# A minibinder against a DUF2147 domain-containing protein

Target, a DUF2147 domain-containing protein or one domain of it: MKISRLAIVSALLPTLAGLSAAAGEIDGNWARGDGKAKVVIAPCGEKICATNTWIKPGTPKEKTGDRLIMDIKQSEAGSYSGTAFDPQRDKSYKITVTVAGNNMTTKGCIVAGLLCKGISWTRID

Starting binder, 65 residues: PVSEEEVEELQEEVDFIAEFSDVDIELYLEDDIYYVFLNGKYVFSEKASDTEEVIKKVVEKIKAQ

Folding the sequences together gives this model.
């Protein structure tokens, strides 16, 4: 025999004015500044994944569904750093992500940090 | 002489650098020397046994573009 009971003790909660969640400022949909890619950024386990949602037709070596897996931590307000893994190429590299409102810059570095490239993104939606 | 596997490994690394940097990199191996071209232009030669130095010089030449 299974019996379920509910405790009725209620505390009055103050009304929460529409507080924005502070987590996940890099989450969401982003358009790459070259006009050739859109991605969705969201948590994937304890990491953060960027998944291609659209790739301009005729763009070589990129397709919808490709993922970048980022193991990053916030280093200061709006800045995140760590490692990115590209499973399509089986390559890892250092990455820095800087977010300011609807603008994001991602900087990837290879060859022990000797060769770096910055990419600009604009939030969509 | 360098092995086929070593040649393939260097080629894969250089191809990744080329894609990352949006440049064309050509490696020609003759008599255990790599002759390296960036965007069709000769930039340096290096002993094939010194793979790390080849990669270092490729990066240096890309940054000098």
């Amino acid at each position: 025999m299974k019996i379920s009971r509910l405790a009725i003790v209620s505390a009055l909660l103050p009304t929460l004015a529409g507080l924005s969640a502070a987590a996940g400022e890099i989450d969401g949909n982003w358009a790459r500044g070259d006009g050739k890619a859109k991605v969705v950024i969201a948590p994937c386990g304890e990491k953060i994944c960027a998944t291609n949602t659209w790739i301009k037709p005729g763009t070589p070596k990129e397709k919808t569904g490709d993922r970048l897996i980022m193991d990053i931590k916030q280093s200061e307000a709006g800045s995140y750093s760590g490692t990115a893994f590209d499973p399509q190429r089986d390559k890892s590299y250092k990455i820095t992500v800087t977010v300011a409102g609807n603008n994001m810059t991602t900087k990837g570095c290879i060859v022990a940090g000797l060769l770096c490239k910055g990419i600009s993104w604009t939030r969509i939606d | 002489p360098v092995s086929e596997e070593e040649v393939e490994e260097l080629q894969e690394e250089v191809d990744f650098i080329a894609e990352f940097s949006d440049v064309d990199i050509e490696l020609y191996l003759e008599d255990d020397i790599y002759y390296v071209f960036l965007n069709g232009k000769y930039v340096f030669s290096e002993k094939a046994s010194d793979t790390e130095e080849v990669i270092k010089k490729v990066v240096e030449k890309i940054k000098a573009q």

The target site combined a hydrophobic stretch, including I110, V111, L114 and L115, with the basic residues K61, R89, K91 and K117. The binder met it with E13, F16, I17, E19 and F20 from helix 1, and V59, I62 and K63 from helix 2. All structures and shifts in binding were computed predictions, unconfirmed by measurement. Each trial was compared with the best design so far, called the baseline.

1. F16→W replaced a helix 1 ring that lay against target R89, K91 and I110. By the model, the variant was more likely to bind, and it became the baseline. Tryptophan kept K91 and I110 and met Y93 in place of R89. Its broader ring probably covered this partly nonpolar surface better.

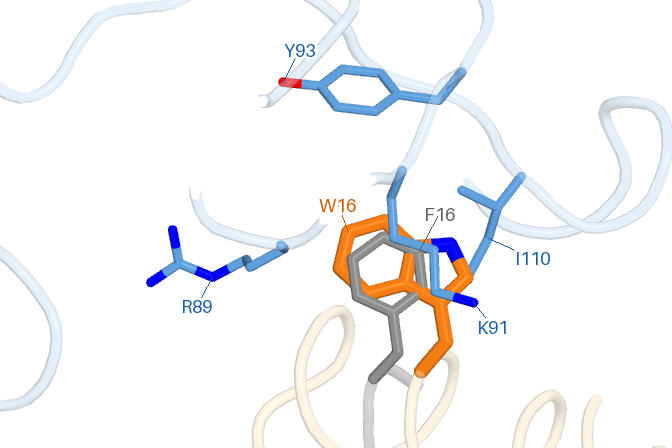
F16→W beside target R89, K91, Y93 and I110, with the old side chain gray, the new one orange and target residues blue. Here and below, any dashes link polar atoms that lie close in one sampled model; a bond that most other predictions lack is treated as absent in the text.

2. W16→F/S21→A/K47→N changed the ring on target K91, Y93 and I110, a serine grazing target L115, and a strand 3 lysine outside the interface. Binding was predicted to be less likely. F16 held only K91 and I110, while the other positions gained nothing. The smaller ring was the likeliest cause, given trial 1.

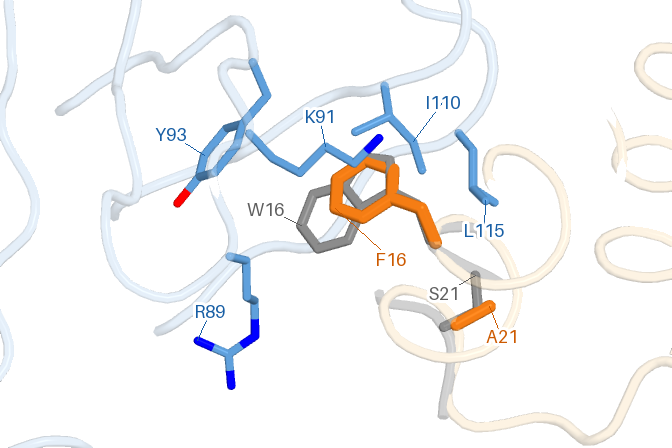
W16→F and S21→A with target R89, K91, Y93, I110 and L115.

3. W16→Q/F20→Y/K63→W altered both helices. W16 had covered target K91, Y93 and I110. F20 had rested on target G108, I110, L115, C116 and K117, with a backbone hydrogen bond to K117, and K63 had hydrogen-bonded to the backbone of target L114. The model rated binding far less likely and found no reliable docking arrangement. Lost nonpolar packing may have contributed, but no single mutation could be blamed.

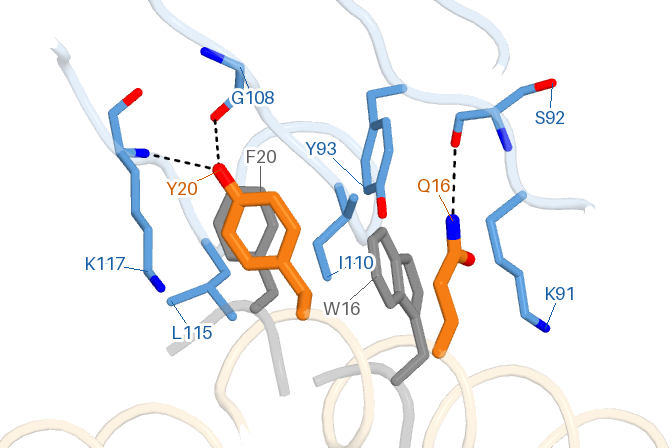
F20→Y and W16→Q with target K91, Y93, I110 and K117.

4. E13→M/I17→L/S21→N changed helix 1, where I17 pressed against target V111, and E13 and S21 only brushed V111 and L115, respectively. This design was far less likely to bind, by the model. It could not be placed confidently, so there were no contacts to explain the loss.

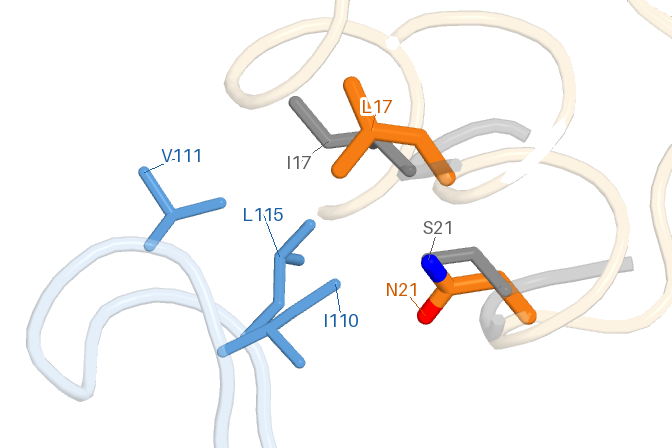
I17→L and S21→N with target I110, V111 and L115.

5. P1→S replaced the binder's first residue, which had no lasting target contact. The predicted likelihood of binding was about the same, and the baseline stayed. Serine also found no partner. Binder W16 lost its packing against target Y93, suggesting that this particular contact was dispensable.

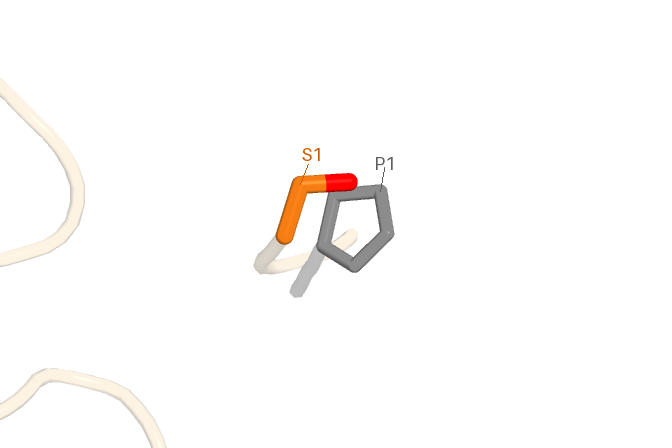
P1→S, with no target residue close enough to draw.

6. D50→N removed a charge from a binder loop outside the interface. The model found binding about as likely as before, and the mutation was not kept. Asparagine did not engage the target either.

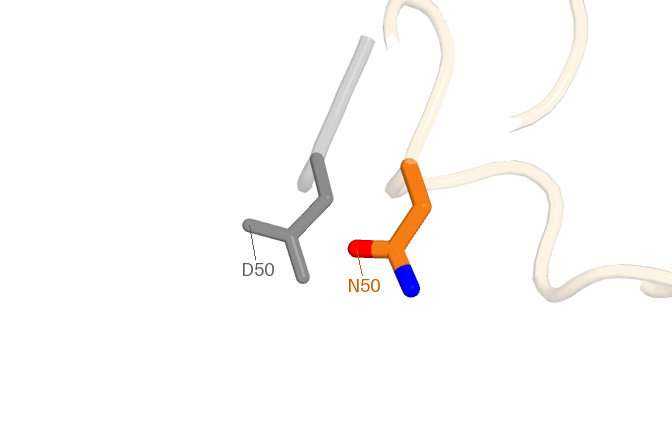
D50→N, with no target residue nearby.

7. I17→F/F20→Y/I62→A enlarged the residue on target V111, added a hydroxyl to the ring lying on target I110 and L115, and shortened a helix 2 residue skimming L115. Modelled binding became less likely. The binder shifted: F17 met target L115 and C116, Y20 moved to target R32, E62, K117 and I119, and A62 made no steady contact. Binder E13 and W16 gained packing, but V59 and K63 lost their hold. The added bulk on helix 1 may have pried helix 2 away.

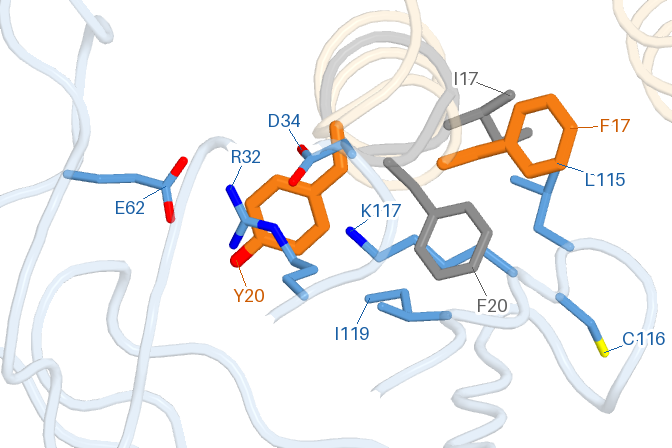
F20→Y and I17→F, with the old binder laid onto the new pose, near target R32, E62, L115, C116, K117 and I119.

8. E13→I/E19→D/V59→I changed a residue grazing target V111, the salt-bridge partner of target R89, and a valine against target V111 and L114. The variant was less likely to bind, according to the model. I13 made no steady contact, I59 kept the valine's partners, and W16 lost target Y93. D19 formed salt bridges with target K61 and R89 but no longer packed against R89, so its shorter side chain may have fitted less well.

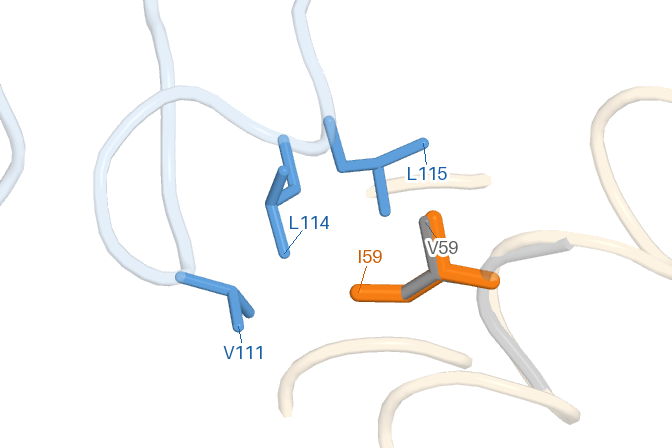
V59→I with target V111, L114 and L115.

9. W16→D/F20→H/K63→W replaced the two rings that shared target I110 and the lysine bonded to target L114. Predicted binding was far less likely, and no dependable complex emerged. Burying a carboxylate and a polar ring against nonpolar surface would probably be costly, though their effects could not be separated from that of W63.

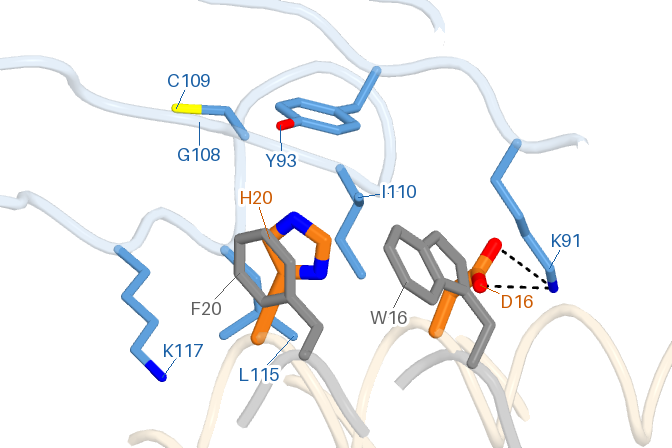
F20→H and W16→D with target K91, Y93, I110 and L115.

10. E52→K reversed a charge on helix 2 at a position with no steady target contact. By the model, binding was neither more nor less likely, and the baseline stood. The lysine likewise stayed out of the interface.

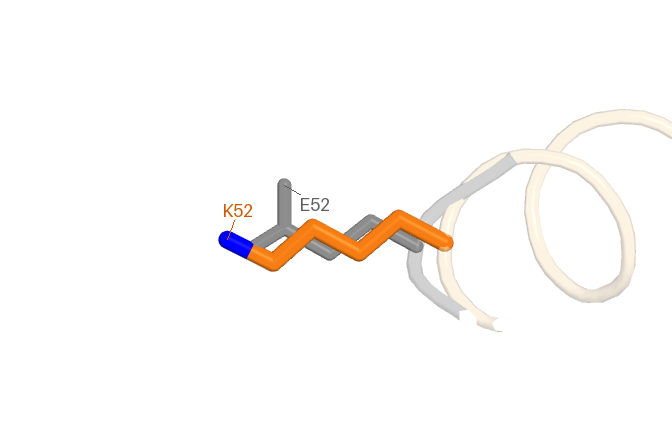
E52→K, with no target residue in view.

11. F37→Y added a hydroxyl to a strand 2 ring that did not engage the target. The computed likelihood of binding hardly moved, and the mutation was set aside. Y37 made no target contact, although binder W16 picked up target R89.

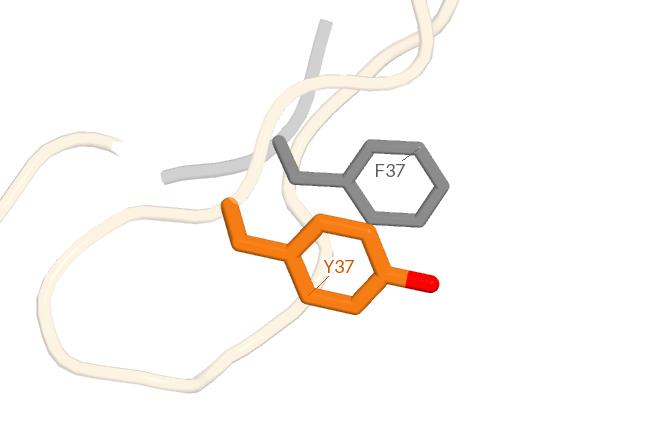
F37→Y, with no target residue within drawing range.

12. S21→A/S45→A/E53→K changed the serine grazing target L115 and two noncontacting residues, in strand 3 and helix 2. The model judged this design more likely to bind, and all three mutations entered the baseline. A21 still only brushed L115 and the others gained no partners, so contacts did not explain the gain. Alanine may have steadied helix 1, but its effect was not isolated.

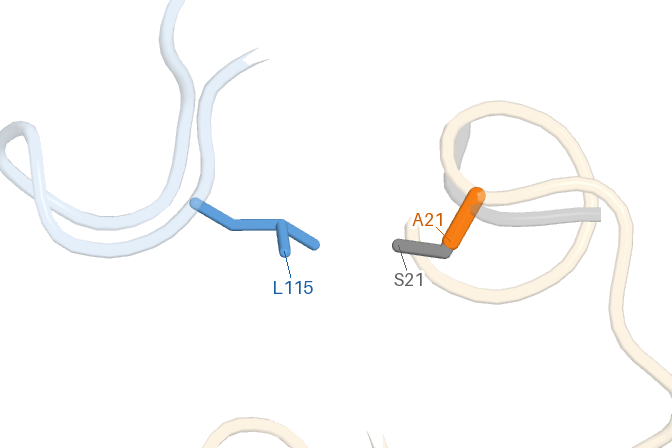
S21→A beside target L115.

13. W16→Y/F20→H/K63→V exchanged the ring then on target R89, K91 and I110, the ring reaching from target G108 to K117, and the lysine bonded to target L114. Binding was far less likely in the model. Y16 retained K91 and I110. H20 hydrogen-bonded to the backbones of target G108 and L115 but packed only against I110 and L115. V63 lost the hydrogen bond and V59 lost L114, while binder E13 gained a salt bridge to K91. The new polar contacts apparently could not repay the losses.

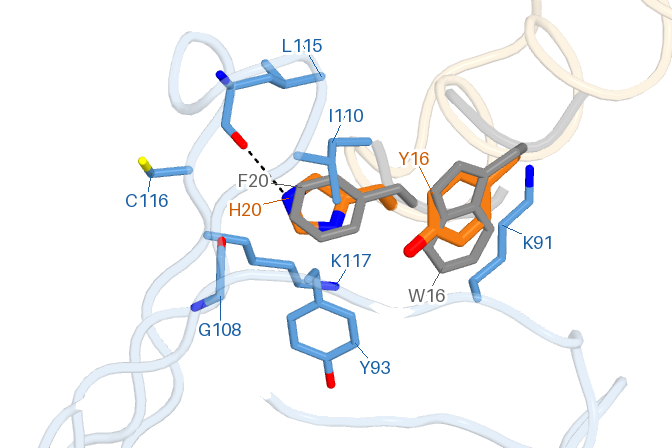
F20→H and W16→Y with target K91, G108, I110 and L115.

14. A21→I enlarged a helix 1 residue in glancing contact with target L115. The variant was predicted to be about equally likely to bind, so alanine stayed. I21 skimmed target C116 and K117. Binder F20 lost target L115, C116 and its hydrogen bond to K117 but gained Y93, while binder I17 and I62 gained target I110 and L115, respectively. These changes seemed to cancel.

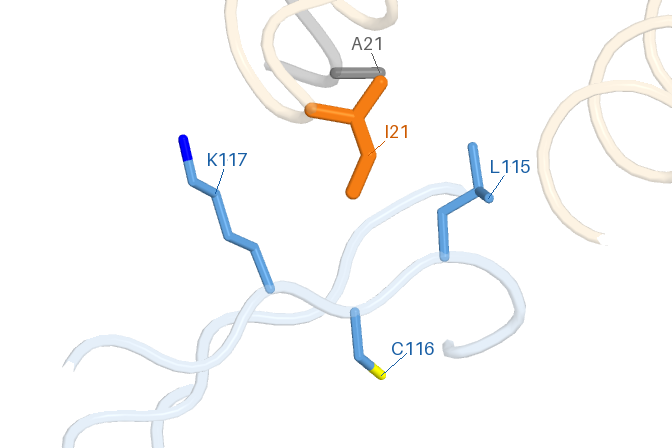
A21→I with target L115, C116 and K117.

15. F20→N/A21→W/K63→F replaced the ring on the target's hydrophobic stretch, the alanine beside target L115, and the hydrogen-bond partner of target L114. The model made this variant far less likely to bind and gave it no trustworthy placement. Removing the ring while crowding its neighbor plausibly spoiled the fit.

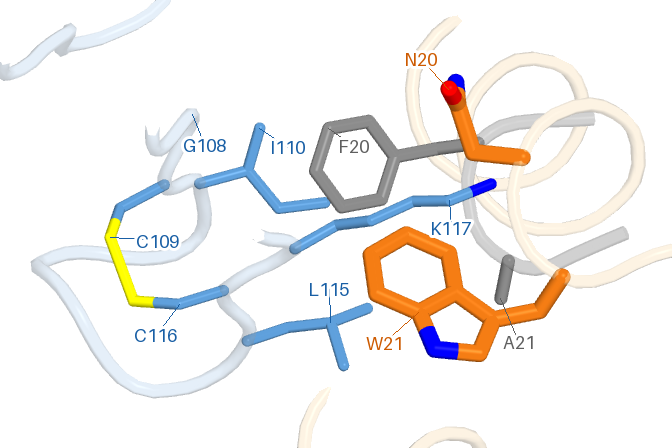
F20→N and A21→W with target G108, I110, L115 and K117.

16. E13→L/E19→D/I55→V altered a glutamate then without steady contact, the glutamate against target K61 and R89, and a helix 2 residue grazing target V111. Binding was computed to be less likely. L13 remained unengaged and V55 still grazed V111. D19 formed salt bridges with both basic residues but packed only against R89. As in trial 8, aspartate accompanied a loss despite an added salt bridge, but both trials also removed E13, leaving the cause uncertain.

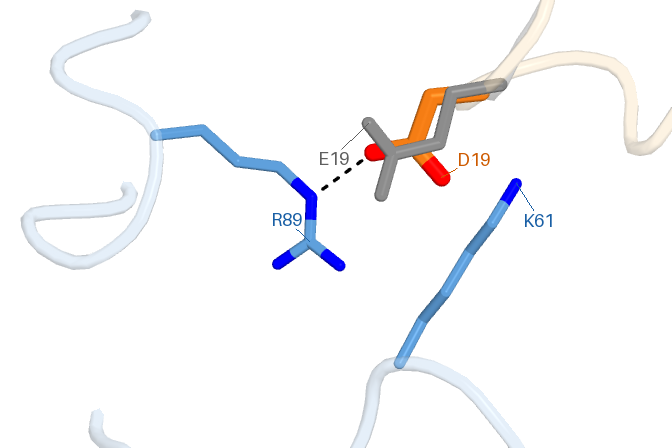
E19→D with target K61 and R89.

17. F37→Y/K56→L/V58→I changed one strand 2 residue and two in helix 2, none in steady contact with the target. The result was more likely to bind, by the model, and became the baseline. L56 lightly touched target V111 and L114, and binder I62 settled against target L115, while Y37 and I58 stayed outside the interface. Since F37→Y alone had been neutral, the helix 2 mutations probably mattered more, perhaps by seating that helix better.

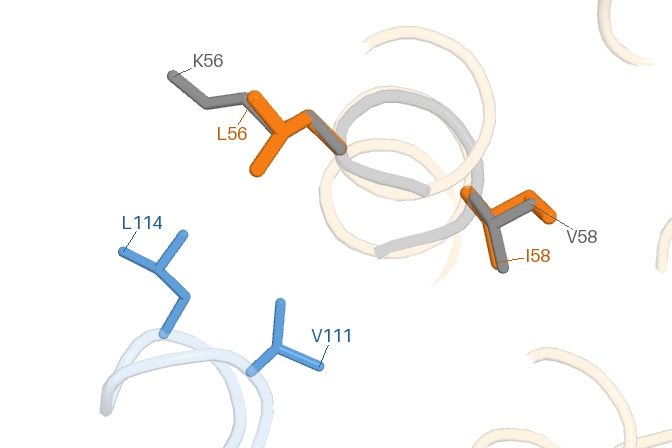
K56→L and V58→I with target V111 and L114.

18. W16→V/I17→W/F20→Y changed the ring on target K91, Y93 and I110, the isoleucine on target V111, and the ring spanning target G108 to K117. By the model, the design was far less likely to bind, and its position on the target was uncertain. Moving bulk from position 16 to 17 may have broken the match in shape.

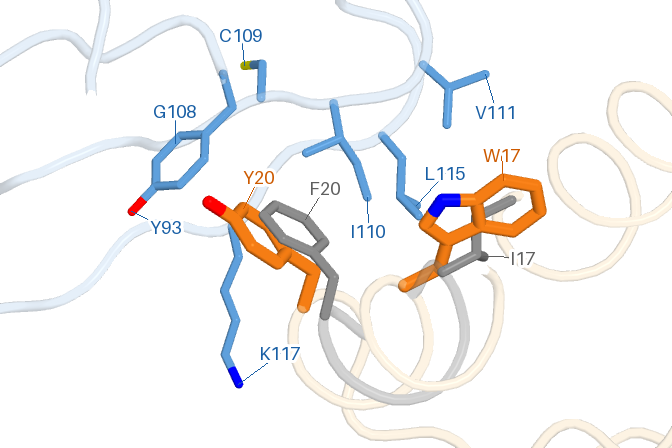
F20→Y and I17→W with target Y93, I110, V111, L115 and K117.

The best design overall came from trial 17: PVSEEEVEELQEEVDWIAEFADVDIELYLEDDIYYVYLNGKYVFAEKASDTEKVILKIVEKIKAQ

It carried F16→W/S21→A/F37→Y/S45→A/E53→K/K56→L/V58→I. By the model, it was far more likely to bind than the starting design, and its interface was predicted with confidence.

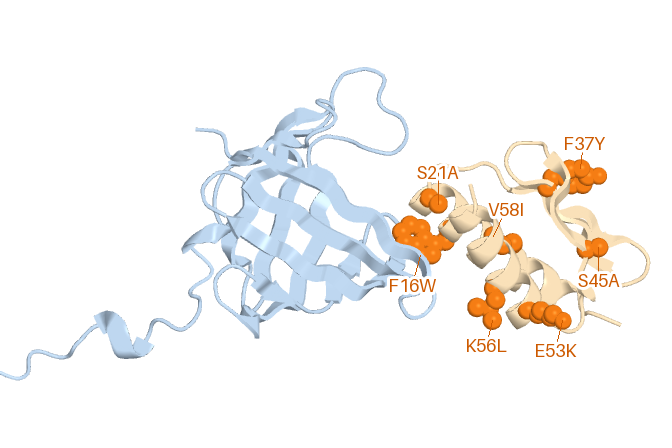
The final complex, with the target pale blue, the binder pale orange and side chains that differ from the start as orange spheres.

The predictions favored two aromatic anchors on helix 1: tryptophan at 16, over target K91, Y93 and I110, and phenylalanine at 20, over target G108, I110 and L115 through K117. Beside them, the favored design kept an aliphatic I17 on target V111, an acidic E19 paired with target R89, and alanine at 21, where isoleucine was also tolerated. Helix 2 supplied nonpolar V59 and I62 for target V111, L114 and L115, and K63 for a hydrogen bond to the L114 backbone.

The predictions disfavored designs with smaller residues at 16, more polar ones at 20, replacements for I17, hydrophobic residues at 13 or 63, or aspartate at 19. Of these preferences, only tryptophan over phenylalanine at 16 was isolated by a single mutation. Across the combined mutations, extra salt bridges or hydrogen bonds did not appear to make up for lost packing.